# Nanobody substitutions against an Alteromonas YchJ-like protein

The starting design is a 121-residue nanobody (VHH) modelled against a YchJ-like middle NTF2-like domain-containing protein from Alteromonas.

Target sequence: MLCFCCSNKPYSECCEPKHTGATIAESAQALMRSRFSAYCLSNWAYILKTYAKKQRASLSEQALEESASGTKWLALSVFPPSAKAQQSSVTTEQVEFKAYYAVNHKPYLMHETSDFVMEDNEWRYTTGIMHSDSGLLKTGRNDPCFCGSGKKFKQCCLKRI

Starting design: QVQLQESGGGLVQPGGSLRLSCAASGRTFSKHPMSWFRQAPGKEREFVATALRSSGKAFYADSVQGRFTVSRDNAKNTVYLQMNSLKPEDTAVYYCAILHLILGIHEYDYWGQGTQVTVSS

Folding the sequences together gives this model.
Amino acid sequence: MLCFCCSNKPYSECCEPKHTGATIAESAQALMRSRFSAYCLSNWAYILKTYAKKQRASLSEQALEESASGTKWLALSVFPPSAKAQQSSVTTEQVEFKAYYAVNHKPYLMHETSDFVMEDNEWRYTTGIMHSDSGLLKTGRNDPCFCGSGKKFKQCCLKRI
Amino acid sequence: QVQLQESGGGLVQPGGSLRLSCAASGRTFSKHPMSWFRQAPGKEREFVATALRSSGKAFYADSVQGRFTVSRDNAKNTVYLQMNSLKPEDTAVYYCAILHLILGIHEYDYWGQGTQVTVSS
Repeated sequence: MLCFCCSNKPYSECCEPKHTGATIAESAQALMRSRFSAYCLSNWAYILKTYAKKQRASLSEQALEESASGTKWLALSVFPPSAKAQQSSVTTEQVEFKAYYAVNHKPYLMHETSDFVMEDNEWRYTTGIMHSDSGLLKTGRNDPCFCGSGKKFKQCCLKRI
Repeated sequence: QVQLQESGGGLVQPGGSLRLSCAASGRTFSKHPMSWFRQAPGKEREFVATALRSSGKAFYADSVQGRFTVSRDNAKNTVYLQMNSLKPEDTAVYYCAILHLILGIHEYDYWGQGTQVTVSS
């Protein structure tokens, strides 16, 4: 089965090794993809352990589950790395992405630039900034689906909402 | 959207008690965990407690475990923080917040303005 993070790789070759602990994410982007897949799978233990220590202190698996309740994750689009002299280093990195989700049968966009840090030789998520185009999507039934499948919305993600 | 208003702060002696309230406006209160944070002068804001959506479920920072109890009344859209056995170290501005930590976002979306708690003799 294809990976939930929309990498077009098999799950077993993409995010599953990170979820099982067989490998660690080699980059902030790989961590972001593995976290999106974990949200799709309700793997709250993985979400919790991949937060930076400071942020983890205010969280629990139960809180994450309740916060995510009623959300259906549809697709992820990760932007290419920018030329990033100011925003990246060996120990810090940003990832810009668009995540598409549904709540109450309506589609939404989460457009975020997220900050990642290296802690204990592993990438960890800290925080992010939401872009102003985030929010309710007004995709027509015959429009190209926002997931990038090339199918019309009505024949693709609309069926999953 | 959602607005949060804290109340119930004040001056109290060591060993005393206070009960903080956080009233929420809007419909999202019952769907999300609600958390208390505090910030003492010159320190970073720190986690205190979370009231989960499930009745009676909560978790606490180690520094307040056993002394503080968080609860919520979904009918009144209000979360409470009962603070017992107060210590001078508990002196801070207390904030409530809604937990909206989904996907790469590590922000509580809504914060109140805070209420001051001062513990001194």

Numbering runs sequentially along each chain, without an antibody scheme. All structures and outcomes here are model predictions, and none has been checked by experiment.

The binder lies along the target's largely helical stretch from Ala57 to Ser67. Its framework residues Phe37 and Phe47 rest on target Ser58, CDR1 Pro33 sits against Ala63, Glu66 and Ser67, and CDR2 hydrogen-bonds to Glu66. CDR3 reaches further, to target Tyr51, Met110 and Tyr125. Each step modifies the working design, the best one so far.

## L101V

Binder Leu101, in CDR3, makes a backbone hydrogen bond to target Ser67. With L101V, predicted binding is essentially unaffected, and leucine stays. Valine keeps the bond and packs against target Tyr39, Leu64, Ser67 and Ala68. A backbone bond need not depend on the side chain, which may explain the tolerance.

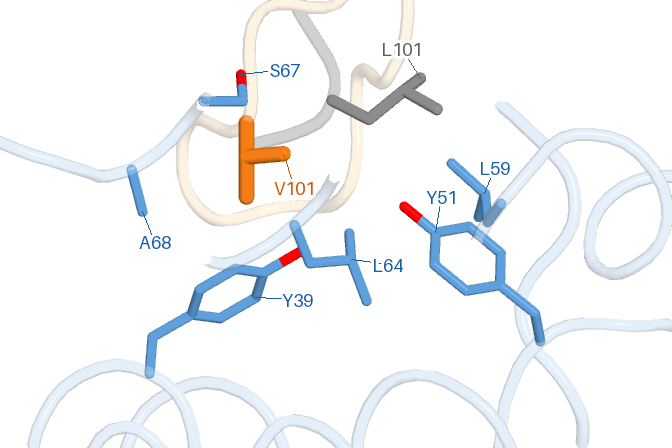
L101V beside target Tyr39, Leu64, Ser67 and Ala68, with the old side chain gray, the new one orange and target residues blue. Throughout, dashed lines are the polar contacts of just the one model drawn; the discussion ignores those that don't recur across predictions.

## L52M/G104R

Binder Leu52, in CDR2, packs against target Gln62, Ala63 and Glu66, while Gly104, in CDR3, only grazes Tyr39. If the binder takes on L52M/G104R, its engagement will likely be impaired, so neither is kept. Met52 retains the same partners, and Arg104 lies against target Tyr125 and Met130 and forms a salt bridge with Glu112. However, the pose shifts, and binder Phe47 and Leu99 lose packing. Accommodating arginine may cost more than the bridge returns, though the two substitutions cannot be separated.

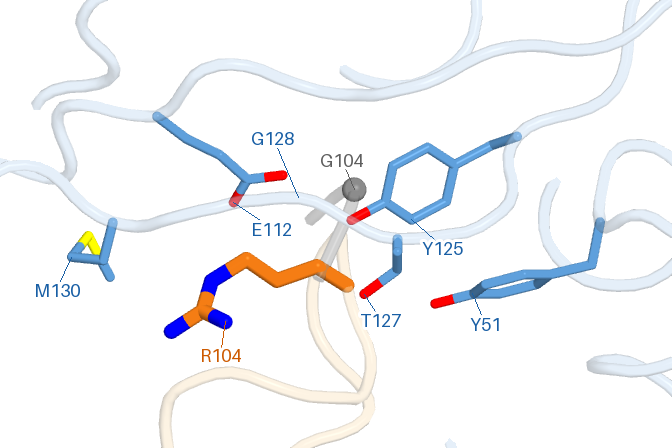
G104R near target Glu112, Tyr125 and Met130, with the old binder laid onto the new pose.

## F59W

Binder Phe59, in CDR2, covers target Ser58, Leu59, Ser60 and Ala63. The F59W variant is predicted to bind more loosely and is set aside. Tryptophan keeps that packing and adds a hydrogen bond to the backbone of target Ala57, but binder Ile105 loses its backbone bond to Tyr51. The larger ring may subtly alter how CDR3 seats.

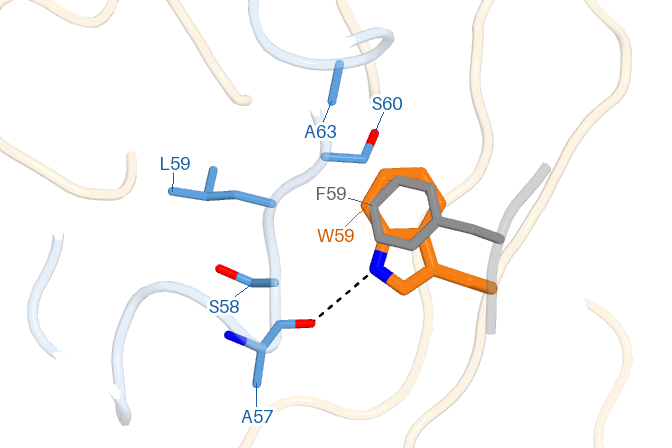
F59W beside target Ala57, Ser58, Leu59, Ser60 and Ala63.

## S55E/I102P

Binder Ser55, in CDR2, has no stable target contact, and Ile102, in CDR3, brushes Ser67, Thr71 and Trp73. Judged against the working design, S55E/I102P confers no clear change in predicted binding and is not adopted. Glu55 also finds no partner, Pro102 only skims target Tyr39 and Trp73, and binder Ser54 gains a hydrogen bond to Gln62. Both positions seem peripheral in this pose.

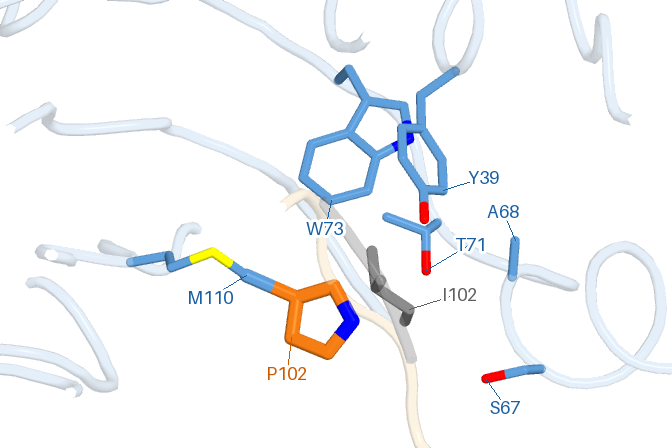
I102P near target Tyr39, Ser67, Thr71 and Trp73.

## P33K/S54Y

Binder Pro33 packs against target Ala63, Glu66 and Ser67, and Ser54, in CDR2, bonds to Glu66 through both backbone and side chain. Following P33K/S54Y, the complex shows greatly impaired predicted binding, and the pair is dropped. The model cannot place this variant reliably, so its contacts are unknown. Two larger side chains could crowd the helix, but either alone might be responsible.

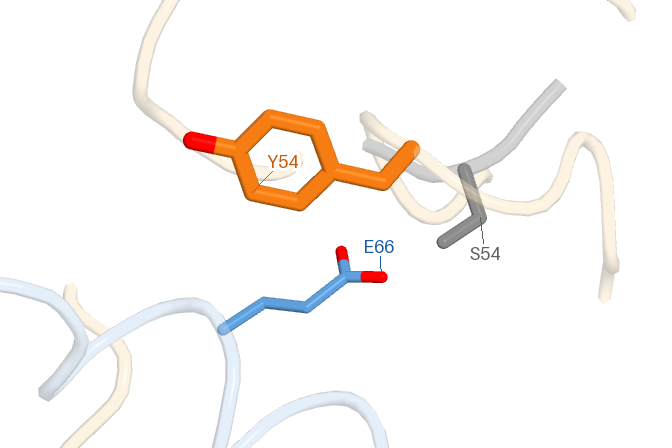
S54Y near target Glu66, with the variant laid onto the earlier design's pose.

## G104N/H106L

In CDR3, binder Gly104 grazes target Tyr39, and His106 lightly touches Tyr125, Thr127 and Gly128. With G104N/H106L, predicted binding improves, and this becomes the working design. Asn104 hydrogen-bonds to target Arg35, makes a backbone bond to Tyr51 and packs against Tyr125. Leu106 settles on target Gln55 and Leu59. The pose shifts, with binder Tyr108 gaining a bond to Ser58 and Pro33 leaving the helix. Turning two marginal positions into a polar anchor and a hydrophobic contact plausibly accounts for the gain, though their shares are unknown.

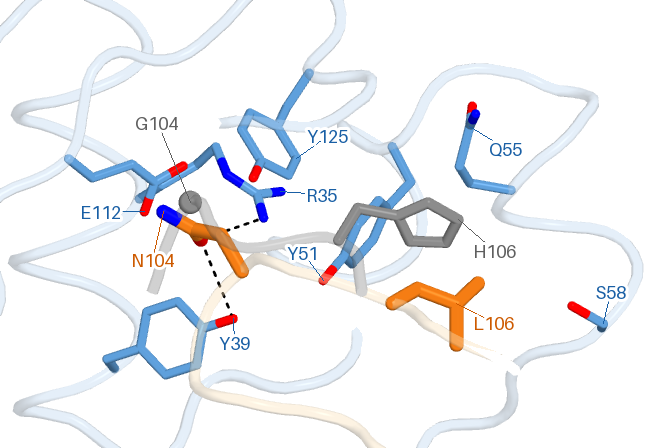
G104N/H106L among target Arg35, Tyr39, Tyr51, Gln55, Ser58, Glu112 and Tyr125.

## N104Q

Binder Asn104 engages target Arg35, Tyr51 and Tyr125. If the binder takes on N104Q, its engagement will likely be enhanced, and the substitution is carried forward. Glutamine keeps those contacts, adds hydrogen bonds to target Glu112 and Ser114, and packs against Met32 and Tyr39. The extra methylene apparently carries the amide deeper into the site. Because an amide both donates and accepts hydrogen bonds, it can serve a basic and an acidic neighbor at once.

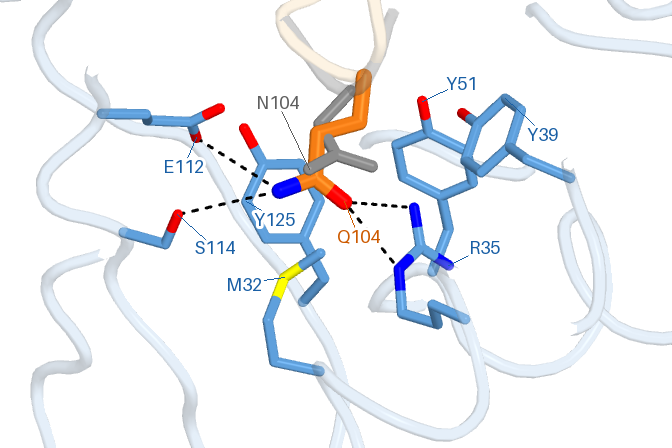
N104Q among target Met32, Arg35, Tyr39, Tyr51, Glu112, Ser114 and Tyr125.

## S54D

Binder Ser54 bonds to target Glu66 through its backbone and hydroxyl. The S54D variant is predicted to be on par with the working design, so serine remains. Aspartate keeps the backbone bond but loses the other and puts a negative charge near Glu66. The lack of a penalty suggests that the backbone bond matters more than the hydroxyl.

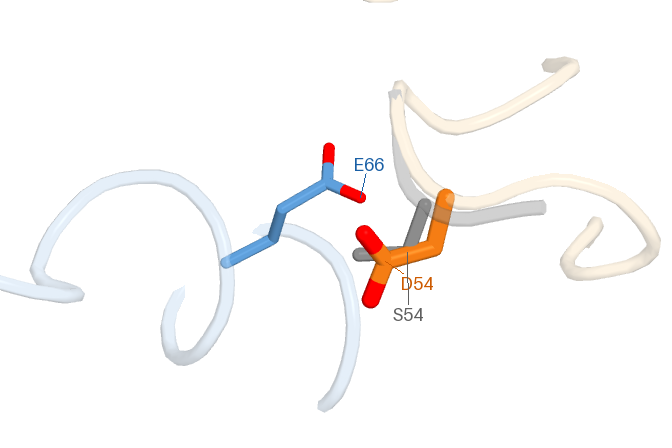
S54D beside target Glu66.

## L52T

Binder Leu52 now packs against target Gln62 and Ala63. Judged against the working design, L52T confers greatly diminished predicted binding and is discarded. Threonine hydrogen-bonds to target Gln62 and Glu66, but both it and binder Phe59 lose contact with Ala63. Polar bonds at a surface compete with water, and these probably cannot replace the hydrophobic cover over that alanine.

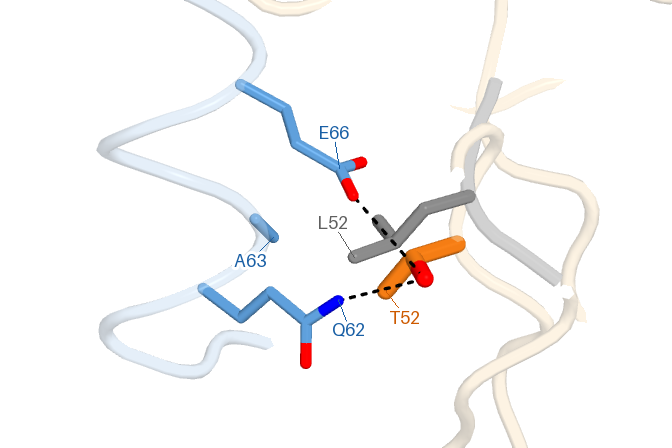
L52T beside target Gln62, Ala63 and Glu66.

## L103E

Binder Leu103, in CDR3, nestles among target Tyr39, Trp73, Phe97 and Met110, with a backbone bond to Tyr39. Following L103E, the modelled complex shows severely impaired binding, so leucine is retained. Glutamate holds on to Met110 alone, the pose shifts, and binder Arg53, Phe59 and Gln104 each lose a contact. Burying a carboxylate in this largely aromatic pocket is likely too costly.

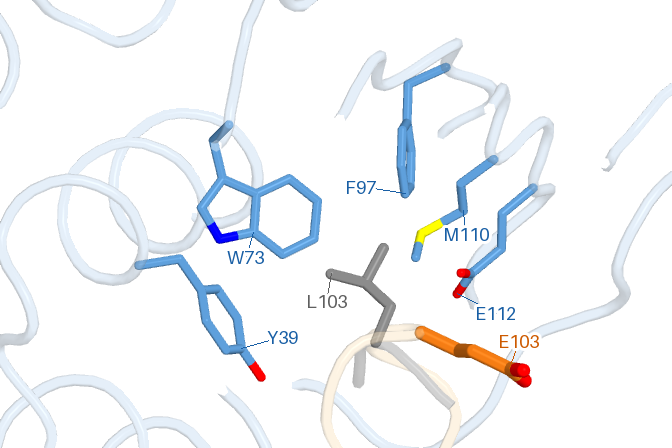
L103E among target Tyr39, Trp73, Phe97, Met110 and Glu112.

## L103M/Q104R

Binder Leu103 fills the hydrophobic pocket, while Gln104 bonds to target Arg35, Tyr51, Glu112 and Ser114. With L103M/Q104R, predicted binding suffers badly, and neither is kept. Met103 reaches only target Trp73, and Arg104 lies against Met110, Glu112 and Met130 without the former hydrogen bonds. The pose shifts, returning binder Pro33 to the helix but breaking the salt bridge from binder Arg53 to target Glu66. Arginine may be too long for the glutamine site, or be repelled by Arg35, although methionine's part is not isolated.

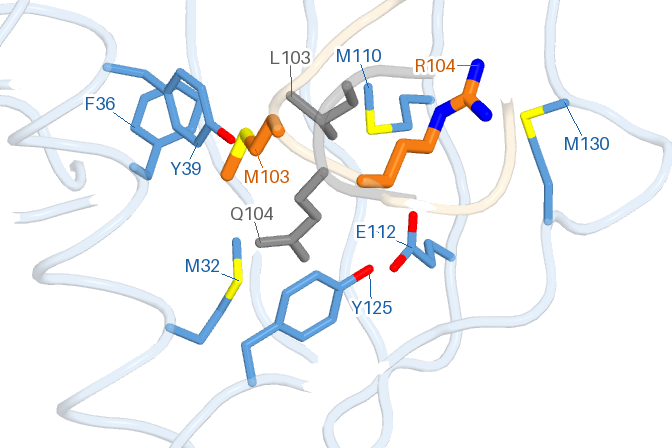
L103M/Q104R among target Met32, Tyr39, Met110, Glu112, Tyr125 and Met130.

## L103M/Q104F

This step again replaces the binder's pocket-filling Leu103 and hydrogen-bonding Gln104. If the binder takes on L103M/Q104F, its engagement will likely be impaired, and the working design stands. Met103 packs against target Thr71, Trp73, Tyr101 and Met110. Phe104 takes over leucine's hydrophobic partners and makes backbone bonds to Tyr51 and Tyr125. That packing may explain why the loss is smaller than with arginine, but a phenyl ring cannot supply the amide's bonds.

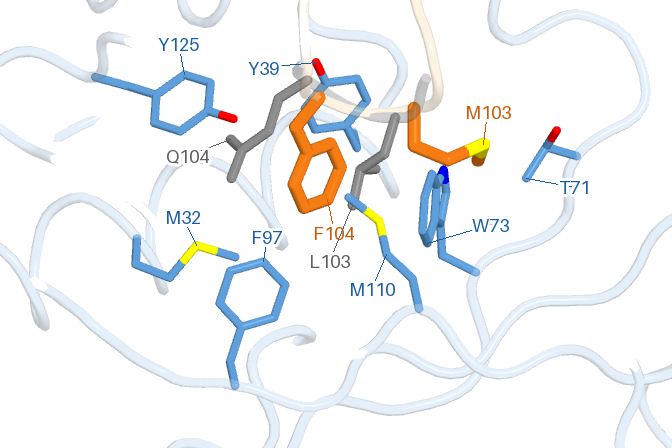
L103M/Q104F among target Tyr39, Thr71, Trp73, Phe97, Met110 and Tyr125.

## L103S/Q104R

The same binder positions change here, Leu103 against target Trp73 and Phe97, and Gln104 between Arg35 and Glu112. The L103S/Q104R variant is predicted to bind far more loosely and is not taken further. Ser103 merely brushes target Met130, and Arg104 bonds only to the backbone of Gly128. The pose shifts, and binder Arg53 again loses its salt bridge. With both sites vacated, CDR3 appears to lose most of its hold.

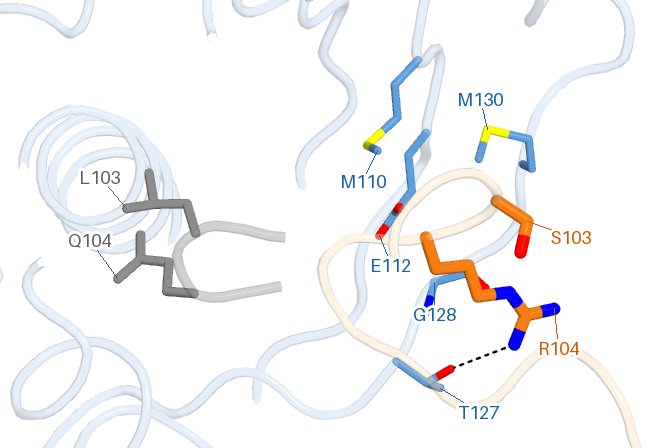
L103S/Q104R near target Met110, Gly128 and Met130, with the old binder laid onto the new pose.

## L106R

Binder Leu106 rests on target Gln55 and Leu59. Judged against the working design, L106R confers sharply diminished predicted binding and is left behind. Arginine keeps both contacts and adds a hydrogen bond to target Ser58, and neighboring CDR3 residues gain contacts too. However, binder Arg53 loses its salt bridge, hydrogen bond and packing with Glu66. A charge may sit poorly against Leu59, but the local contacts do not explain that distant loss.

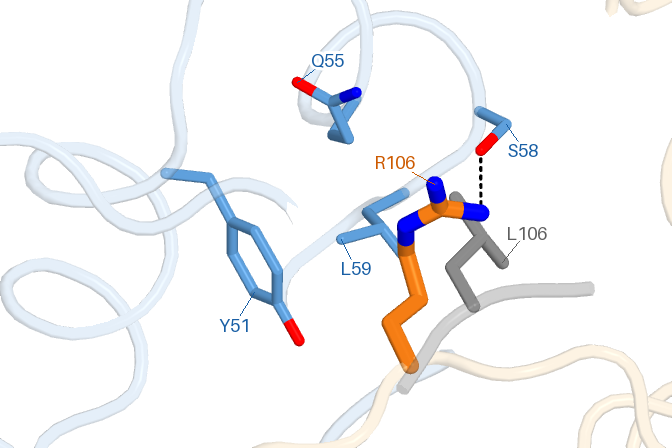
L106R beside target Tyr51, Gln55, Ser58 and Leu59.

## L106M

Binder Leu106, on target Gln55 and Leu59, is now exchanged for methionine. Following L106M, the complex shows roughly unchanged predicted binding, so leucine stays. Methionine keeps both partners and also reaches target Tyr51. This patch seems to accept either uncharged, hydrophobic side chain.

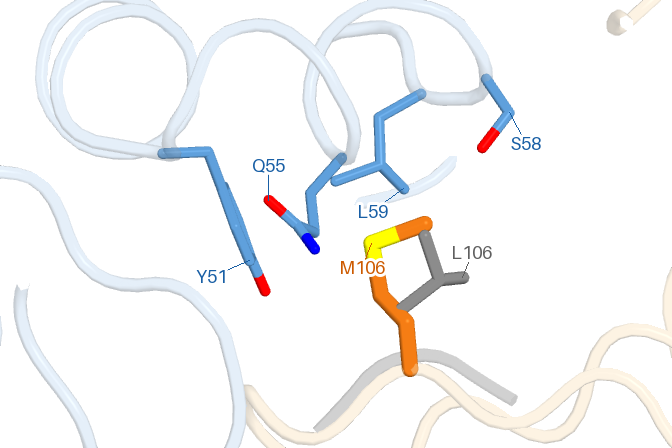
L106M beside target Tyr51, Gln55, Ser58 and Leu59.

## The final design

The best design carries G104Q/H106L, reached through G104N/H106L and then N104Q. It is predicted to bind far better than the starting design, and its interface is modelled with confidence.

Final design: QVQLQESGGGLVQPGGSLRLSCAASGRTFSKHPMSWFRQAPGKEREFVATALRSSGKAFYADSVQGRFTVSRDNAKNTVYLQMNSLKPEDTAVYYCAILHLILQILEYDYWGQGTQVTVSS

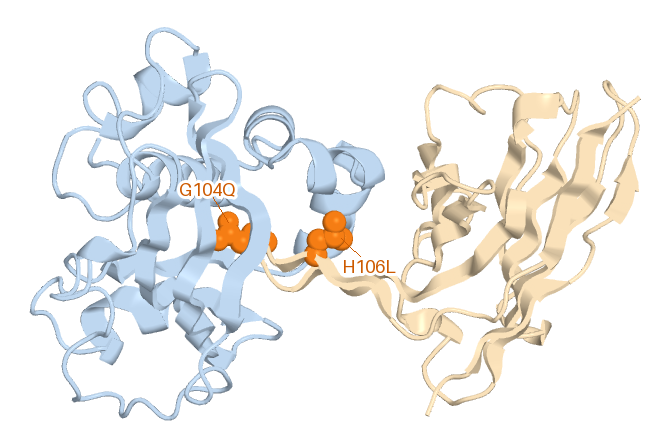
The final complex, with the target pale blue, the binder pale orange and side chains that differ from the start as orange spheres.

## What this target wants

The predictions favor a CDR3 that occupies neighboring sites of different character. Binder position 103 suits leucine, in the pocket formed by target Tyr39, Trp73, Phe97 and Met110. Position 104 suits a neutral amide, preferably glutamine, which reaches Arg35, Glu112 and Ser114. Position 106 suits leucine or methionine against Gln55 and Leu59.

Along the target helix, the predictions favor binder Leu52 and Phe59 covering Ala63, with Arg53 and the backbone at position 54 holding Glu66. Binder positions 55, 101 and 102 appear more tolerant, though they were varied only before CDR3 changed its fit.

They disfavor a charge at 103 or 106, threonine at 52, tryptophan at 59, and the P33K/S54Y pair. Every variant with arginine or phenylalanine at 104 also fares worse, though each carries a second substitution. An added hydrogen bond or salt bridge is no guarantee of better predicted binding when it comes with lost contacts elsewhere.